Student: An exposed phenylalanine sits on a strand of this site, with a binder helix lying across it. The target is a META domain-containing protein from Flavobacteriales, possibly just one domain of it, and the binder is an 89-residue minibinder.

Target: MKKTLAFIAILSILSLQSCASQGGANSNQTLNLDVSGTWTLIHIDESSGTTIEEGFPNKKPTLTLEAISKKLTGNTGCNQMFGSFTTNQNHISFSGIGSTKMYCDGVKENEYLTLLNSVKSYKILNDQLIFMDEEGNELLKYSK

Starting design: MEKYRYYLYVIYKTPNGEIKQELYEKESDEPNATKVFKELYKDFSREVPGDDDVSEQMLALMDGKAQIDVLLFYDGYTFDFYFFRVKIQ

How do they meet?

Tutor: Every structure and outcome here is computed rather than measured, with binding judged by how a model rates the interface. That phenylalanine is target F82, covered by Q57, M58 and L61 of the binder's second helix, while binder V54 touches target G96. The binder's third strand makes backbone hydrogen bonds with target G96, I97, S99 and K101, and its fourth strand also reaches K101. Each trial starts from the best design so far, and only edits that improve on it are kept.

Student: What does D69A do?

Tutor: It is predicted to weaken binding. On the third strand, alanine keeps the aspartate's backbone hydrogen bond and packing with target K101, though binder V54 loses target G96. Removing a negative charge near the lysine may be the cost.

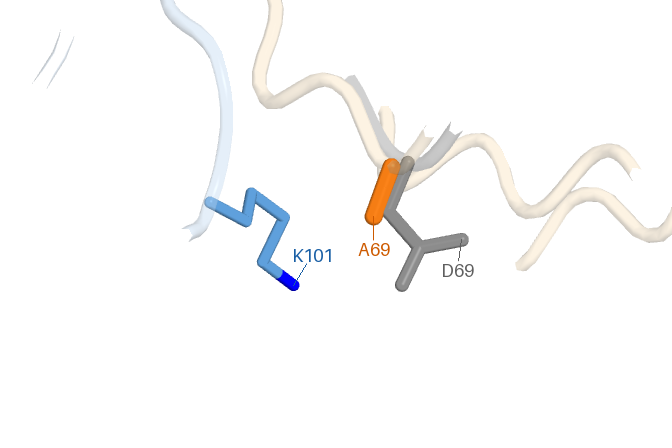
D69A beside target K101, with the old side chain gray, the new one orange and the target blue. In every panel, a dashed line is a polar contact in that particular model; a bond that most other predictions lack is treated as absent in the text.

Student: And D80Y, on the fourth strand?

Tutor: Computed binding goes down sharply. Binder D80 forms a salt bridge with target K101, which neutral tyrosine cannot replace. No reliable pose emerges, so blaming the lost charge is an inference.

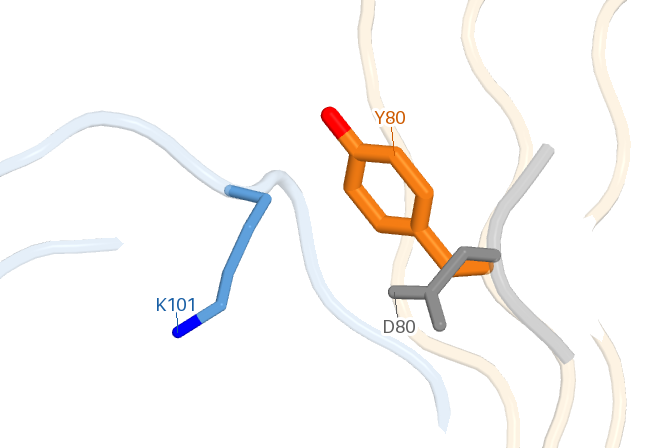
D80Y shown with target K101.

Student: What about Q57H with Y82D?

Tutor: The pair underperforms in silico. Histidine still rests on target F82 but lacks glutamine's hydrogen bond to the target G83 backbone. On the fourth strand, aspartate gives up binder Y82's hydrogen bond to target K101. Binder V54 and M58 also lose their packing, and although binder D80 now lies against the lysine, the effects of the two edits cannot be separated.

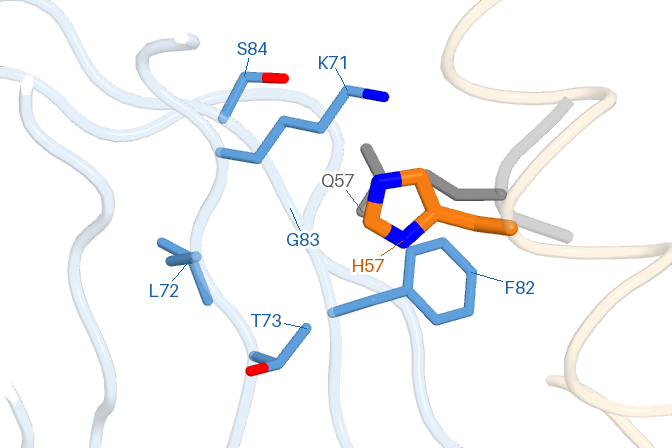
Q57H near target K71, F82 and G83.

Student: How does V70Y fare?

Tutor: It is predicted to bind worse. This third-strand valine only grazes the target, whereas tyrosine lies against target G98 and S99. However, binder V54 and M58 lose their packing and Q57 its hydrogen bond, suggesting that the larger ring displaces the helix.

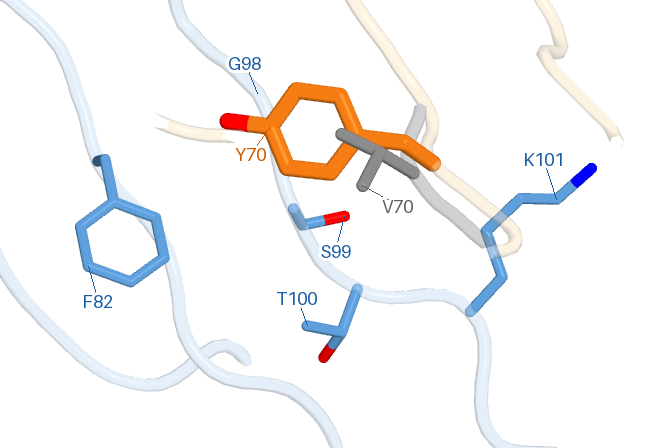
V70Y among target F82, G98, S99 and K101.

Student: What happens with L72F?

Tutor: It is far inferior by the score. The leucine, also on the third strand, fits against target F82 and G96, and the variant cannot be placed with confidence. A rigid ring may be too bulky for that space.

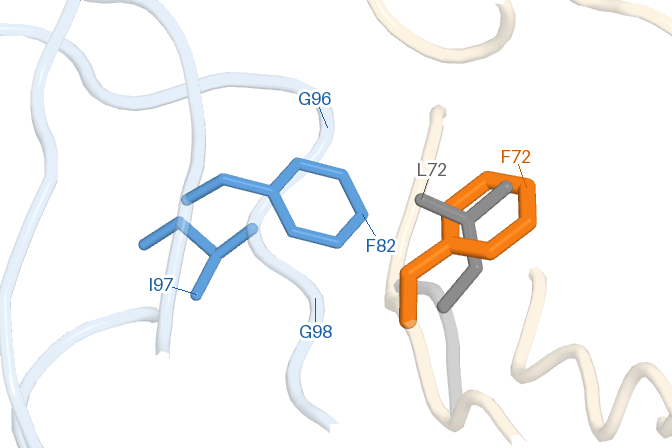
L72F with target F82, G96, I97 and G98.

Student: And F73N together with D80E?

Tutor: Computed binding goes down. Asparagine preserves the strand's backbone bonds to target G96 and I97 but loses the ring's packing against L113 and N117 on the target helix. Glutamate keeps the salt bridge to target K101, while binder Y82 trades its hydrogen bond there for packing. Lost nonpolar contact is a plausible cause, but the longer acid could contribute.

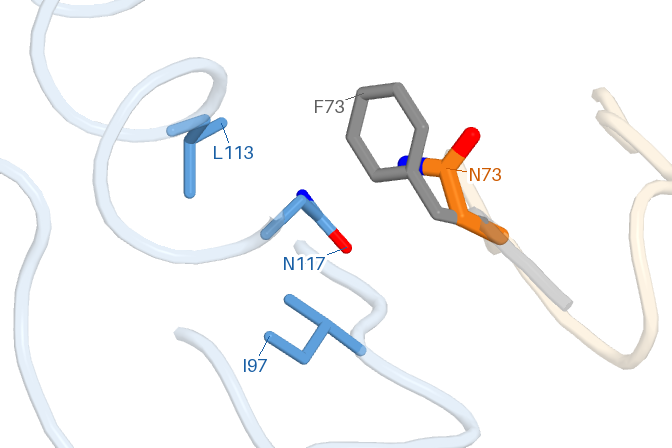
F73N facing target I97, L113 and N117.

Student: What comes of V54E with Q57Y?

Tutor: They are predicted to weaken binding greatly. These helix positions originally touch target G96, F82 and G83, and the variant has no dependable pose. Burying a charge or replacing glutamine's hydrogen-bonding amide with a large ring could each be responsible.

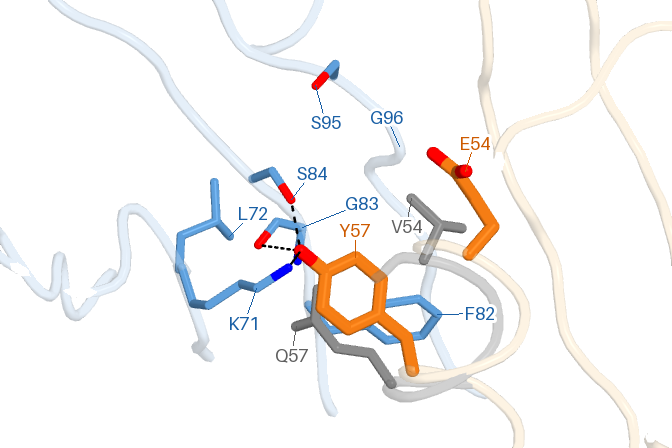
V54E and Q57Y near target F82, G83 and G96.

Student: How about Y74S?

Tutor: It underperforms in silico. The third-strand tyrosine leans on target G96, which serine hardly reaches, and binder V54 loses that glycine too. Binder D69 gains a salt bridge to target K101 and binder L72 touches target G98, apparently without making up for the lost coverage.

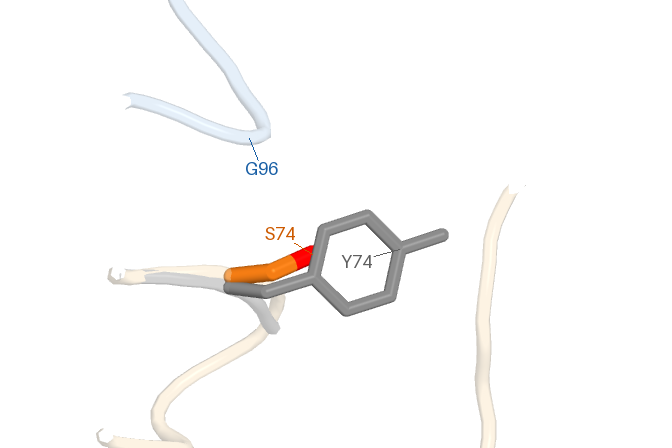
Y74S beside target G96.

Student: What does D69Y do?

Tutor: That variant is predicted to bind worse. Its placement is too uncertain to say whether the aspartate's contacts with target K101 survive. Like alanine, tyrosine removes the negative charge, which could explain both results.

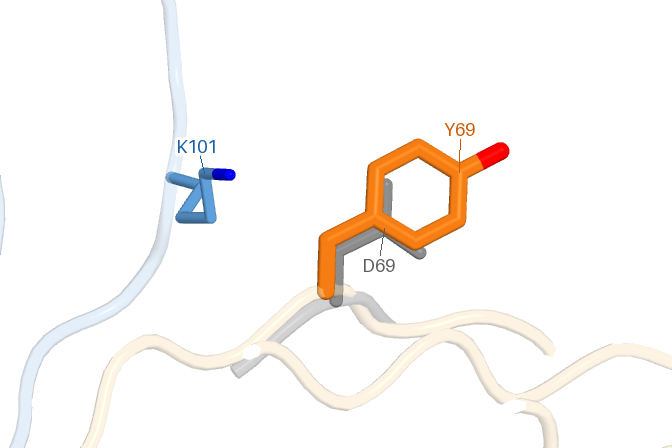
D69Y next to target K101.

Student: And Q57G with F73G?

Tutor: Computed binding falls steeply, and no trustworthy pose remains. Glycines remove the side chains that meet target F82 and G83 on one side and target L113 and N117 on the other. They may also loosen the binder's helix and strand, but neither edit can be singled out.

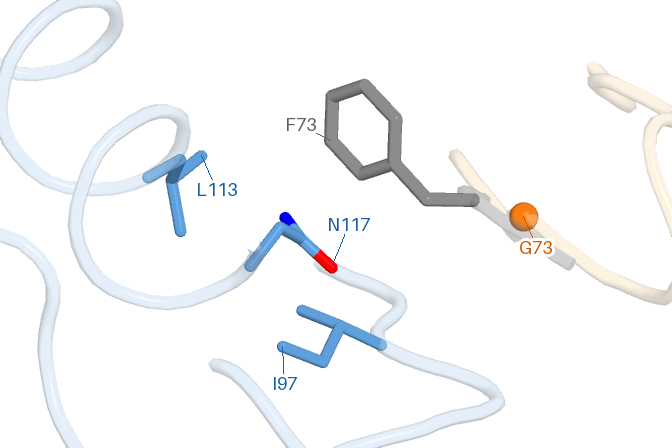
F73G with target I97, L113 and N117.

Student: How does D80Q fare?

Tutor: By the score it is far inferior, with no convincing pose. Glutamine is polar but neutral, so it cannot reproduce the salt bridge to target K101. Since it fares as poorly as tyrosine, charge seems a likelier explanation than bulk.

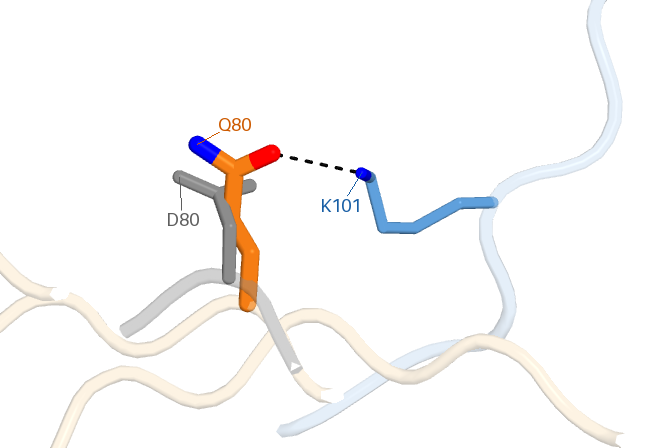
D80Q beside target K101.

Student: What about D69P with L71A?

Tutor: The pair is predicted to bind much worse. The original residues hydrogen-bond to the backbone of target K101 and S99, respectively, and both touch the lysine. Proline lacks a backbone NH and suits strands poorly, while alanine offers less surface than leucine. Either could matter, but the new arrangement is unresolved.

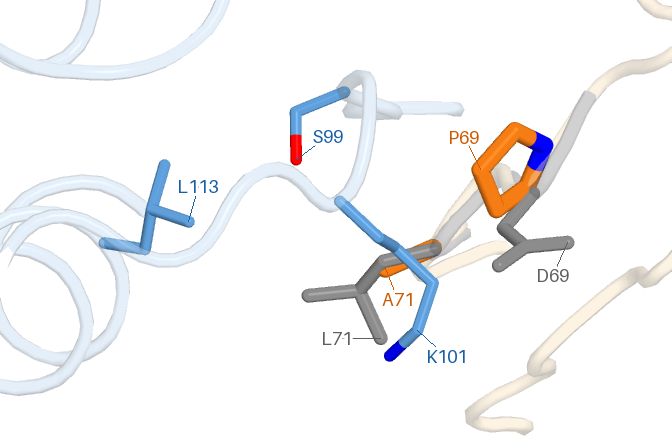
D69P and L71A near target S99, K101 and L113.

Student: What happens with F73M?

Tutor: It is predicted to strengthen binding, and it is carried forward. Methionine keeps the backbone bond to target I97 and now packs against that residue, while binder V54 gains target F82. Phenylalanine's contacts with target G96, L113 and N117 go, as does the packing of binder L72 and Y74 on that glycine. A flexible, nonpolar chain may let the strand and helix settle more comfortably.

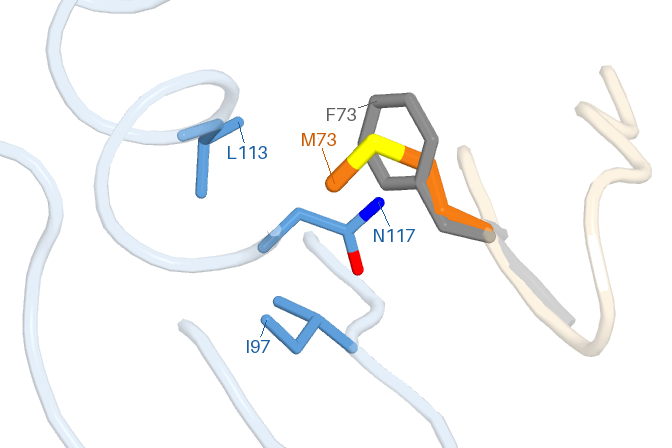
F73M among target I97, L113 and N117.

Student: And Q57D?

Tutor: It underperforms the F73M design in silico. There, glutamine touches target K71 and F82 and hydrogen-bonds to the target G83 backbone. Aspartate stays on the ring and forms a salt bridge with K71, but loses the hydrogen bond, and binder V54 and V70 come off target F82. The charge pair seems a poor exchange for that fit.

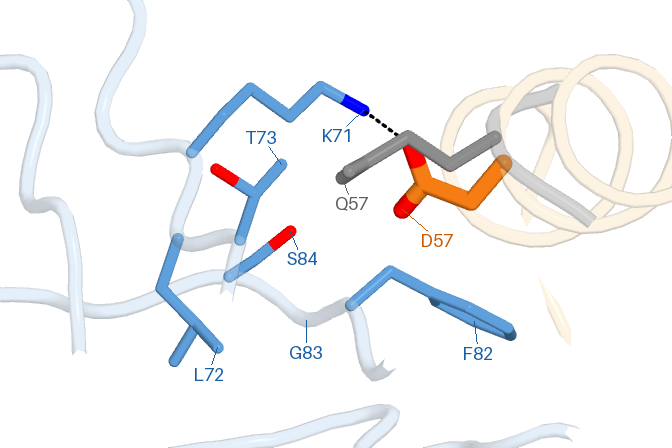
Q57D with target K71, F82 and G83.

Student: What does Y74S do in this background?

Tutor: Computed binding goes down again. Tyrosine now rests on target S95, whereas serine merely brushes target G96. Some contacts appear, including binder D69's salt bridge to target K101, but binder M73 loses its packing on target I97 and binder Y82 its hydrogen bond. The ring may help seat the whole strand.

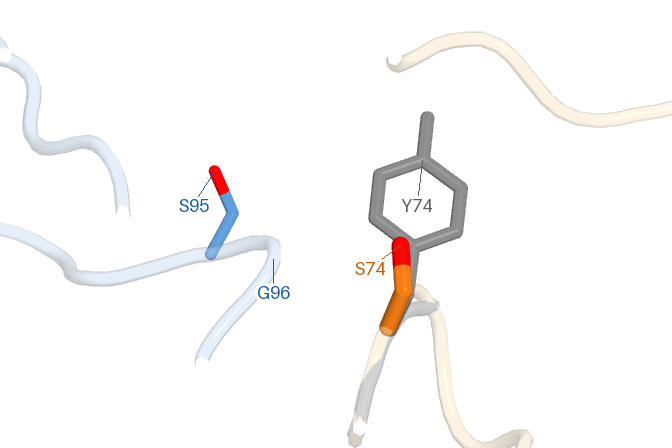
Y74S near target S95 and G96.

Student: How about Q57K?

Tutor: It is predicted to bind far worse. Lysine still touches target K71 and F82, but the bond to target G83 disappears and binder V54 leaves F82, although binder L61 and L72 gain packing. Histidine and aspartate lose that bond too; repulsion from target K71 may explain the larger drop here.

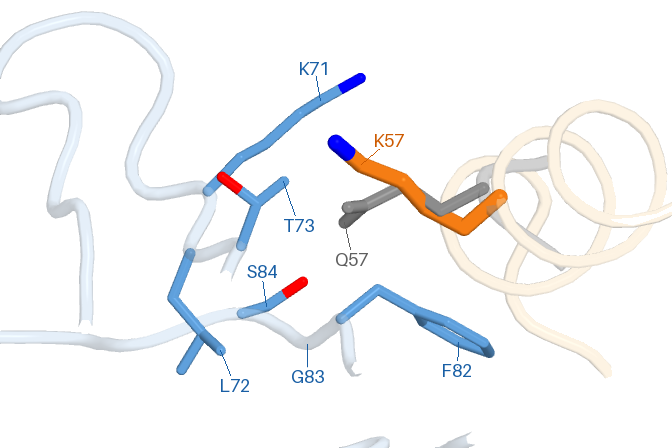
Q57K facing target K71, F82 and G83.

Student: And D69A in this background?

Tutor: It is again inferior by the score. Alanine packs against target K101 as aspartate does and even adds a backbone bond, while binder Y82 swaps its hydrogen bond to the lysine for packing. The repeat supports a preference for negative charge here.

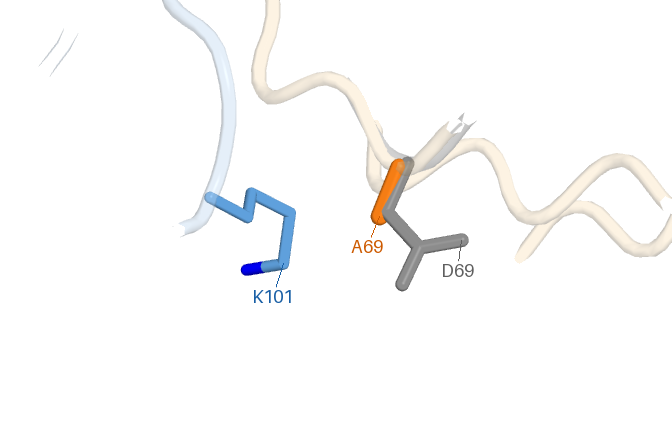
D69A shown with target K101.

Student: What comes of S45A with L59F?

Tutor: The pair outperforms the best design so far in silico, and both edits are kept. Binder position 45 is in the first helix and 59 in the second, and neither has a lasting contact with the target before or after, so contacts do not explain the gain. Alanine's helix preference or phenylalanine's internal packing might steady the fold, but neither is tested alone.

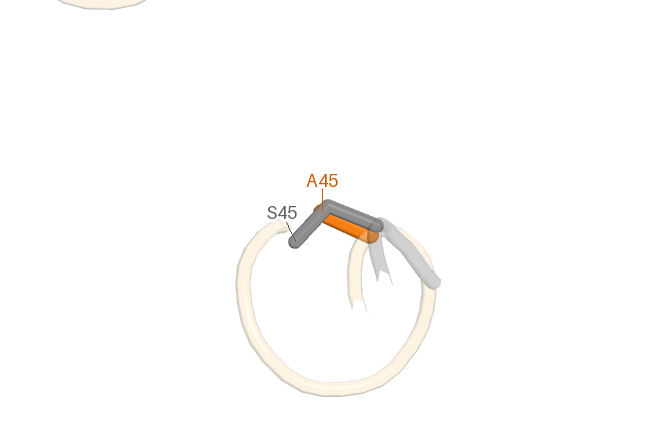
S45A, with no target residue close enough to be drawn.

Student: What about L71F with M73Q?

Tutor: Together they are predicted to weaken binding. Phenylalanine retains leucine's backbone bond to target S99 and its packing on target K101. Binder M73 by now nestles against target I97, L113 and N117; glutamine keeps the backbone bond and adds a hydrogen bond to N117, but loses that packing. This echoes F73N, though both polar replacements come with another edit.

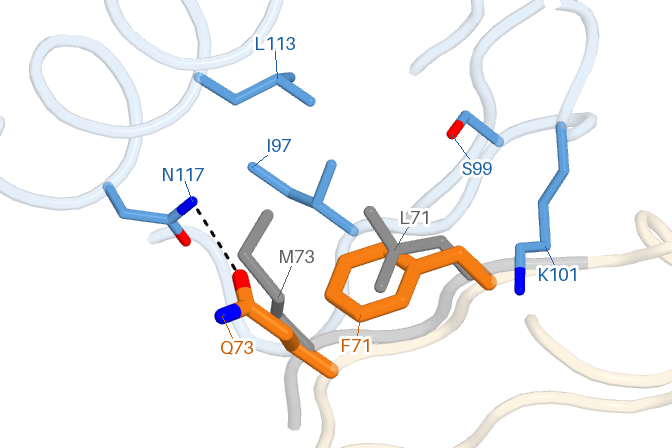
L71F and M73Q with target I97, S99, K101, L113 and N117.

Student: Which design comes out best overall?

Tutor: The one carrying S45A, L59F and F73M. It is predicted to bind far better than the start, and its interface is modelled with confidence.

Final design: MEKYRYYLYVIYKTPNGEIKQELYEKESDEPNATKVFKELYKDFAREVPGDDDVSEQMFALMDGKAQIDVLLMYDGYTFDFYFFRVKIQ

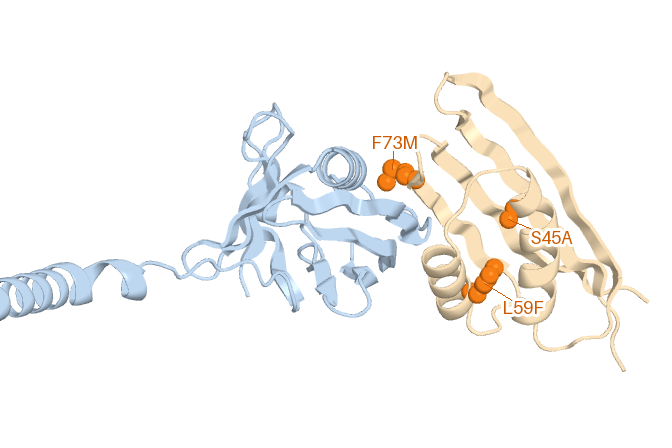
The final complex, with the target pale blue, the binder pale orange and the side chains that differ from the start as orange spheres.

Student: So what does this target want from a binder?

Tutor: The predictions favor a strand whose positions 69, 71 and 73 pair with the backbone of target K101, S99 and I97. Around that lysine they favor binder D80 for the salt bridge, a nearby acid at 69, leucine at 71 and a hydrogen-bonding tyrosine at 82. Binder position 73 does best with flexible, nonpolar methionine, and 74 with tyrosine against target S95.

Over target F82, they favor nonpolar binder residues V54, M58, L61 and V70, with Q57 hydrogen-bonding to the target G83 backbone. Away from the interface, binder A45 and F59 are favored as a pair.

They disfavor neutral replacements at binder 69 or 80, either charge at 57, aromatic rings at 70 or 72, and serine at 74. Less certainly, because the evidence comes from paired edits, they argue against a polar side chain at 73, a charge at 54, and glycine or proline in the contacting helix and strand.